The target is an ATP-binding protein from Pasteurellaceae, and the sequence used here may be a single domain of it. The binding site is a mostly helical surface with a hydrophobic middle and several lysines and an arginine around its edges.

Target sequence: MFESTTNIFDKTNIDSAINYILQSDEYQFCVTGAHGIGKSYLLKQLKQIDDSSILIDVDLSNESWSSDIKKAIRDITTGQQNAHYLLLDLSMNPFYSDGIYEKYIYPFAKMCKKLGCKLVITLYPSELNLGQPKVSSVFDIINLSKIEDTQEVQDISLIL

The starting design is a 65-residue minibinder: MTDREEIAKIFEEADRALEEVERYVRDNAASGGEYGGLTPEELQEVIDDIDMEELRKIAEVMERQ

Co-folded model of the target and the binder:
Amino acid sequence: MFESTTNIFDKTNIDSAINYILQSDEYQFCVTGAHGIGKSYLLKQLKQIDDSSILIDVDLSNESWSSDIKKAIRDITTGQQNAHYLLLDLSMNPFYSDGIYEKYIYPFAKMCKKLGCKLVITLYPSELNLGQPKVSSVFDIINLSKIEDTQEVQDISLIL
Amino acid sequence: MTDREEIAKIFEEADRALEEVERYVRDNAASGGEYGGLTPEELQEVIDDIDMEELRKIAEVMERQ
């Protein structure tokens, strides 16, 4: 588990989180933190480091978000792409509603792992308790927000 | 049937479903409005459901291994 010591954009902190992802034996990561903390920037940096990776903006304002995911998975499963990372930026994501994590995200993560592809998603801290089981218990959490003094916030991060 | 063959059939089913939606919209544009009587949001929801159901089915096939 990676935990940050700042609540503002910090490139050194993001670079450390990237190195953690690159060296980890885990296959499914959730980058979390407040708006503007650098979640999207982290994904873009990973894409620059590993050009084989596929970065998708999974956002309701992106009219092609679902077809982008479908194309990526078809390319990986048919061998047309040998992607090391699938990077899903879930800003304003369509999966906020009931049941979507169990129905789509979790089976998707298992599929990525079987294909040898690491999955990295981005969520706000309030979204870590979504799903059954919770996202925080399924994904390795990369917390870019600073550790708050309150036990409640830190406990949520550590459960991950 | 092999997992590869099952996945290929899942691709074909999803492609056909999307083609049927496109054909419905096209065939009904002259008589039923812009998107065959669907709002843009409703049409997008149908397309999203087809795409994501494909992924769910592929994931099920892979999980059985």

The binder lays its second helix across target I69, I73, P107 and M111, while its first helix reaches target R74. Each candidate makes mutations in the working design, the best binder so far, and is compared with it. All structures are modelled, so read every effect on binding as a prediction rather than a measurement.

What happens when F11E and E54W are made together?

Prediction: The modelled interaction gets weaker. Binder F11 lies against target R74 and T78, and binder E54 forms a salt bridge with R74. The candidate gives up both the ring and that acid, and it has no reliable pose from which to read new contacts.

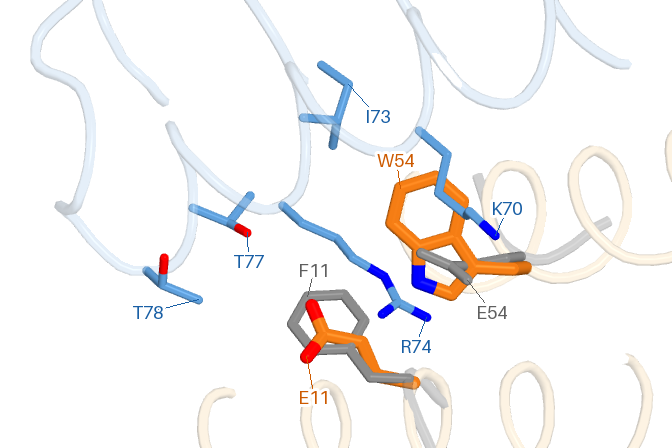
F11E and E54W overlaid on the earlier pose near target K70, R74 and T78, with old side chains gray, new ones orange and target residues blue. Here and below, any dashes link polar atoms that lie close in one sampled model; the text counts only contacts that most of the models share.

What does F11E do alone?

Prediction: Predicted binding is reduced, again with no dependable placement. Glutamate might seem a natural partner for target R74, but a broad ring against the arginine probably matters more here than another charge.

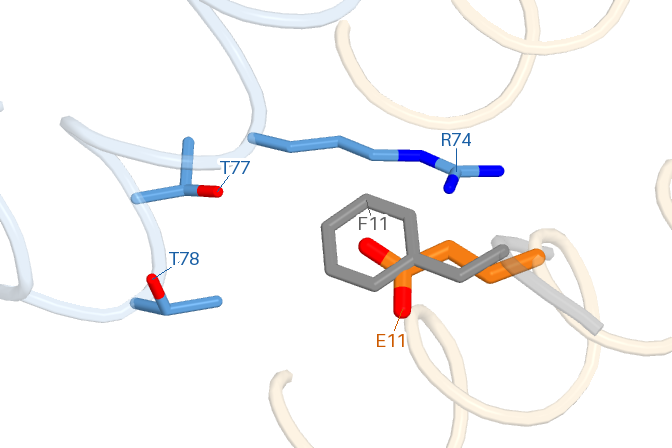
F11E beside target R74, T77 and T78.

How does Q44V fare with D51E?

Prediction: The pair is predicted to be harmful, and the pose is uncertain. Binder Q44 hydrogen-bonds to the backbone of target E63, which valine's side chain cannot do. Binder D51 hydrogen-bonds to target S66 and the S67 backbone and pairs with K70. Glutamate keeps the charge but may be too long for that arrangement. Either mutation could be responsible.

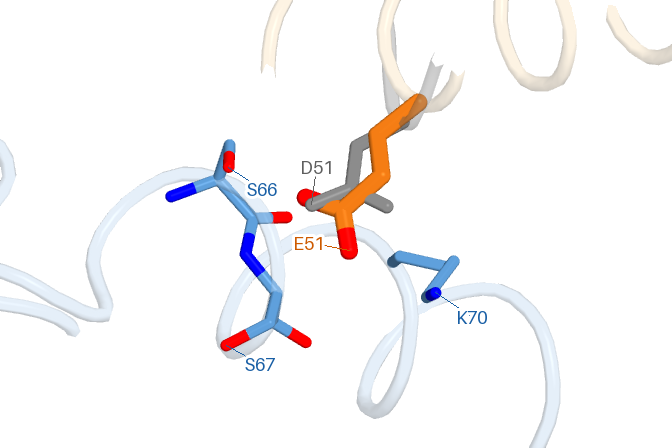
D51E overlaid on the earlier pose, with target S66, S67 and K70.

What follows from M52I and M62N?

Prediction: Predicted binding is reduced, with no trustworthy pose. Binder M52 nestles against target W65, F95 and Y104, and binder M62 against T77, M111 and L115. Branched isoleucine and short, polar asparagine may fit these surfaces less well than flexible methionine, though their effects cannot be separated.

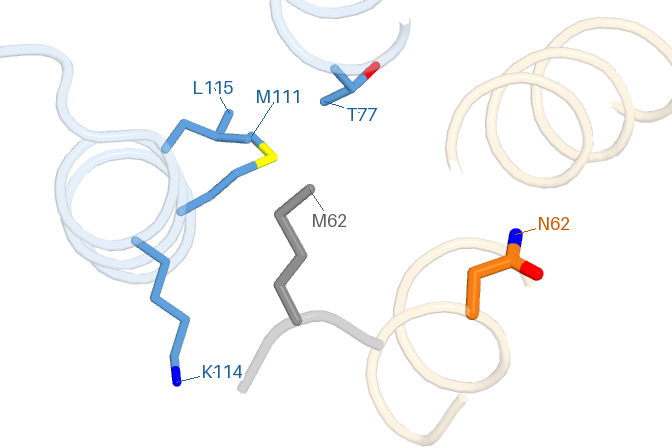
M62N overlaid on the earlier pose, with target T77, M111, K114 and L115.

What about F11M with D15F?

Prediction: The modelled interaction gets weaker, and the binder's position is unclear. Both mutations affect contacts with target R74: one removes the ring beside it, and the other removes binder D15's salt bridge to it. Greasy replacements apparently do not compensate.

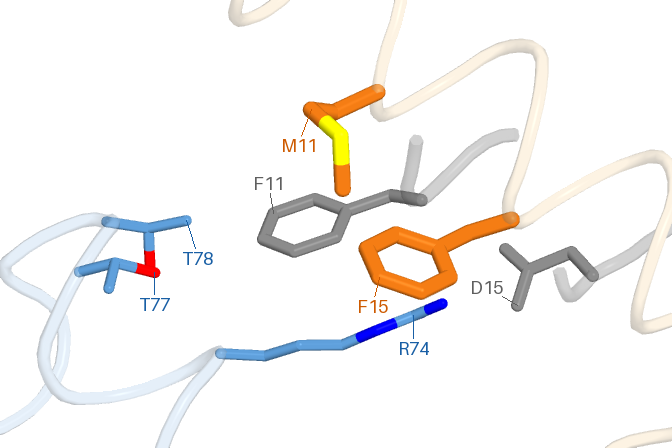
F11M and D15F overlaid on the earlier pose, with target R74, T77 and T78.

How does the binder respond to F11Y and D48V?

Prediction: Predicted binding is greatly improved. Binder Y11 retains the contact and backbone hydrogen bond with target R74, and trades contact with T78 for a hydrogen bond to T77. Binder V48 stays against target W65 and S66, giving up aspartate's hydrogen bond to S66. Binder M62 also loses its backbone hydrogen bond to target K114.

Tyrosine's hydroxyl and a nonpolar neighbour for the tryptophan are both plausible benefits, but neither is tested alone. Both mutations enter the working design.

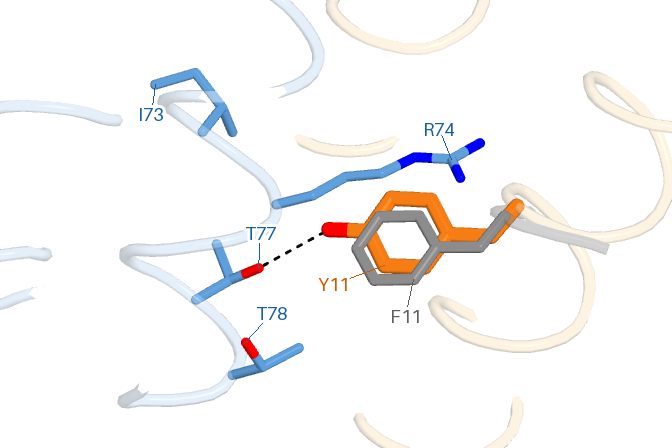
F11Y among target I73, R74, T77 and T78.

Where do Y11L and M52Q lead?

Prediction: The modelled interaction gets much weaker, leaving no credible pose. Leucine lacks the ring that meets target R74 and the hydroxyl that can bond to T77. Glutamine brings a polar amide to the position facing target W65 and Y104. Both changes could contribute.

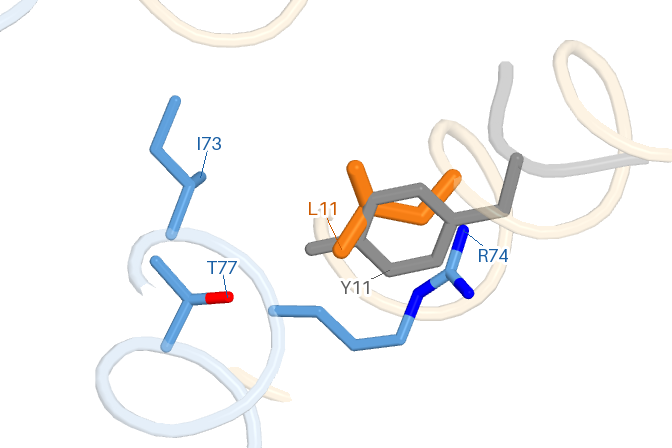
Y11L beside target I73, R74 and T77.

What is the effect of E45D with R56E?

Prediction: Together they are predicted to be very harmful, and the binder cannot be placed reliably. Binder E45 has no persistent target contact, and binder R56 only grazes target K103 in the working design. These sparse contacts do not explain so large a loss.

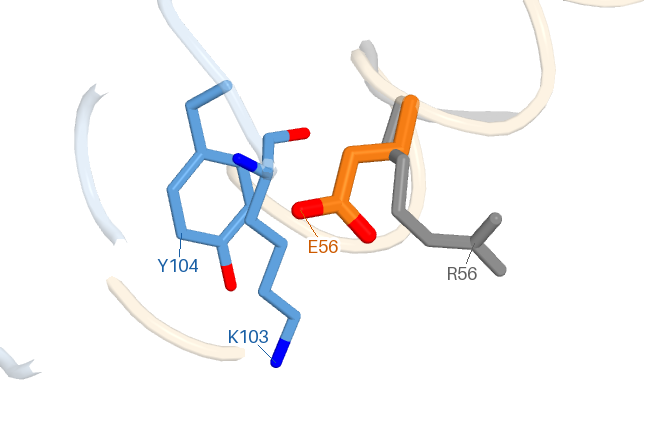
R56E overlaid on the earlier pose, near target K103 and Y104.

What comes of pairing A59D with M62R?

Prediction: Predicted binding is sharply reduced. Binder D59 gains a salt bridge with target K114 and still meets M111, but leaves P107. Binder R62 merely brushes target T77 and L115, where methionine rested against M111, K114 and L115.

The binder shifts, gaining contacts with target Y96 while Y11 loses its hydrogen bonds and V48 leaves target W65. Charges on this hydrophobic patch seem to cost more than the new salt bridge returns.

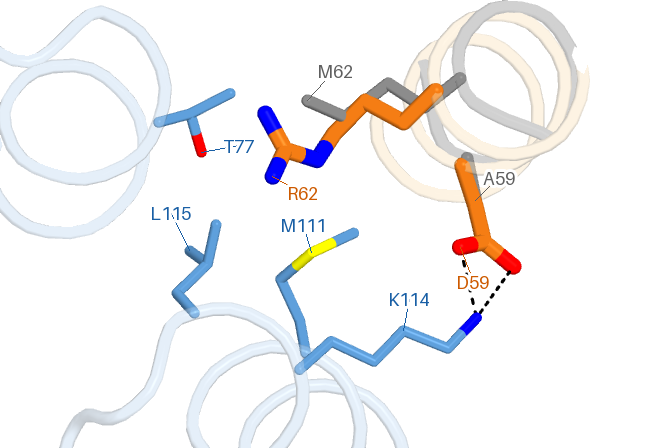
M62R and A59D near target T77, M111, K114 and L115, with the old binder overlaid on the new pose.

What does A59R do on its own?

Prediction: The modelled interaction gets far weaker. Alanine touches target P107 and M111, whereas arginine keeps only P107, and binder M52 picks up a contact with target S66. A long, charged side chain probably fits poorly where a methyl group lets the helix sit close.

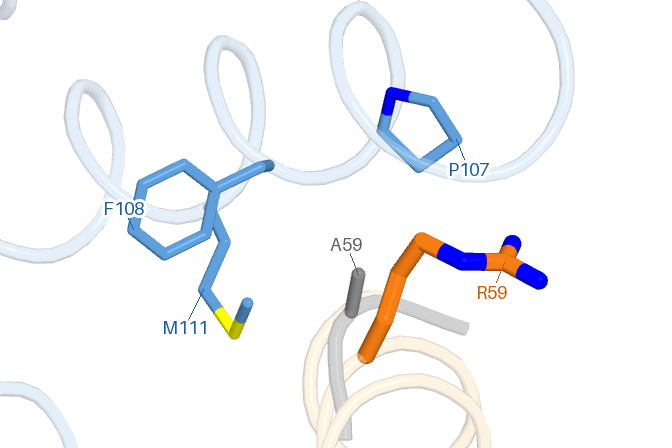
A59R beside target P107, F108 and M111.

How do Q44E and A59E behave together?

Prediction: Predicted binding is much reduced, with no secure pose. Binder E44 replaces the amide that bonds to the backbone of target E63 with an acid that could repel that residue. Binder E59 again brings charge to the spot facing target P107 and M111. The share of each is unknown.

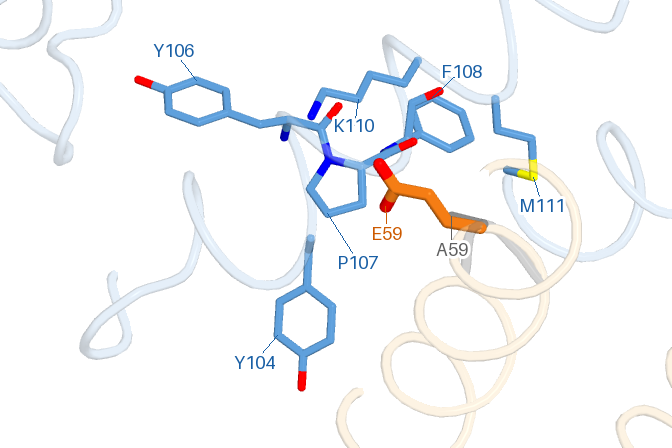
A59E overlaid on the earlier pose, near target P107, F108, K110 and M111.

What happens with D51Y?

Prediction: This mutation is predicted to be strongly harmful, and the modelled placement is unreliable. Tyrosine removes the charge that pairs with target K70 and is probably too bulky to reproduce the bonds to S66 and S67. The compact acid appears well matched to this site.

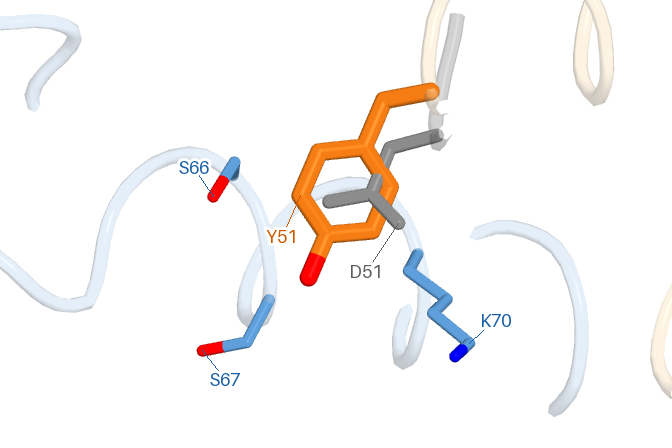
D51Y beside target S66, S67 and K70.

What do E53Q and E63Y change?

Prediction: The modelled interaction gets weaker. Binder position 53 has no lasting target contact before or after. Binder Y63 leans on target K110 but cannot keep glutamate's salt bridge. That loss is a plausible cause, although E53Q may contribute.

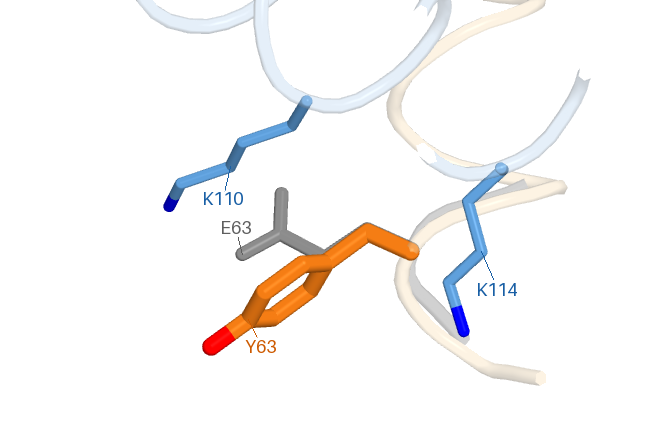
E63Y near target K110 and K114.

How does E45F fare?

Prediction: Predicted binding is essentially unchanged. Neither glutamate nor phenylalanine at binder position 45 makes a consistent target contact, so the ring seems to find nothing to grip. The mutation is not carried forward.

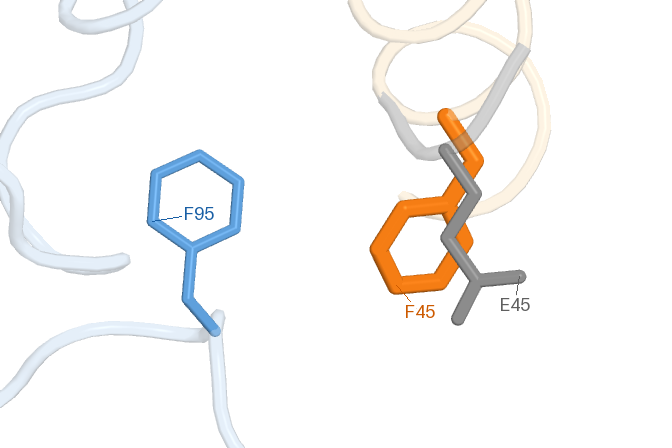
E45F with target F95.

What results from Y11R with M52Q?

Prediction: Predicted binding is greatly reduced, and no pose is convincing. Arginine replaces the ring with a positive charge next to target R74, while glutamine again takes methionine's place by W65 and Y104. Since M52Q also accompanies Y11L, it could account for much of both losses.

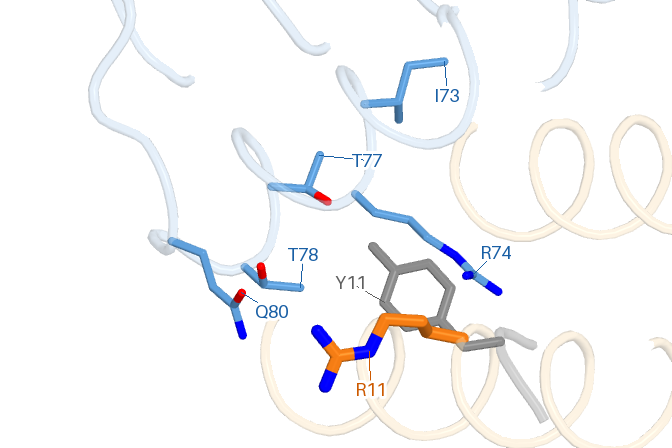
Y11R near target R74, T77, T78 and Q80.

What does M52R do by itself?

Prediction: The modelled interaction gets much weaker, without a dependable pose. Arginine can stack against aromatic rings, but target W65 and Y104 seem to prefer methionine's uncharged, unbranched chain, in keeping with the other candidates mutated here.

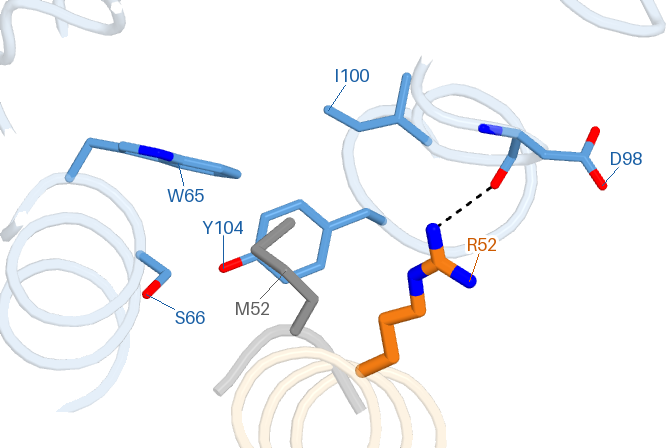
M52R among target W65, S66, D98 and Y104.

What is the effect of A8D?

Prediction: A8D is predicted to be helpful, and it joins the working design. Binder position 8, in the first helix, holds no regular target contact as alanine or aspartate, so contacts do not explain the gain. Longer-range attraction to the positively charged site is one possibility.

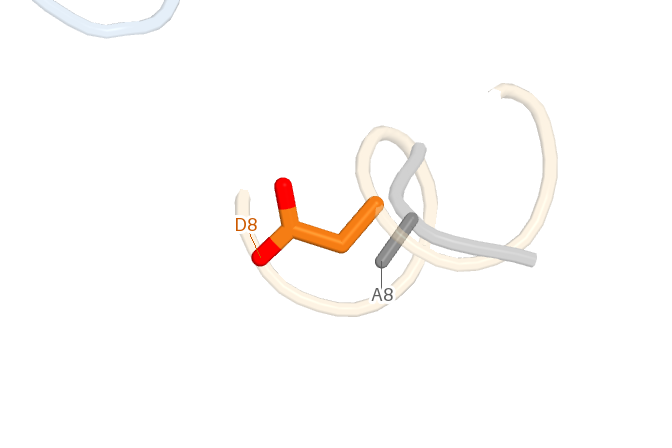
A8D, with no target residue close enough to be drawn.

The best design overall carries A8D, F11Y and D48V. Its interface is modelled with confidence, and its predicted binding is greatly improved over the start.

Final sequence: MTDREEIDKIYEEADRALEEVERYVRDNAASGGEYGGLTPEELQEVIVDIDMEELRKIAEVMERQ

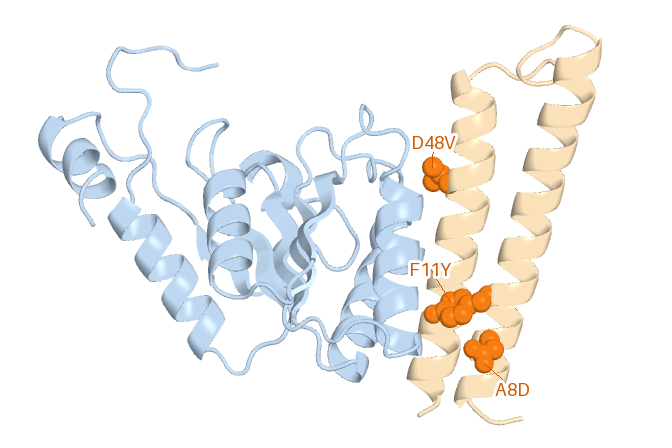
The whole final complex, with the target pale blue, the binder pale orange and side chains that differ from the start as orange spheres.

For this target, the predictions favor a nonpolar face on the binder's second helix: methionine at 52 against target W65, F95 and Y104, a small alanine at 59 against P107 and M111, and methionine at 62 against M111 and L115. Binder L55 and I58 complete that face but are untested. The favored design also has tyrosine at 11, bridging target R74 and T77, and valine at 48 beside W65, a pair supported only in combination.

Around that face, the predictions favor aspartate at binder position 51 for target S66, S67 and K70. With less certainty, they support keeping binder D15 and E54 for target R74, Q44 for the target E63 backbone, and acids at 53 and 63, which can reach target K103 and K110. Aspartate at 8 is favored without a direct contact. The changes to avoid are losing the ring at 11, adding bulk at 51, and putting charged or polar side chains at 52, 59 or 62.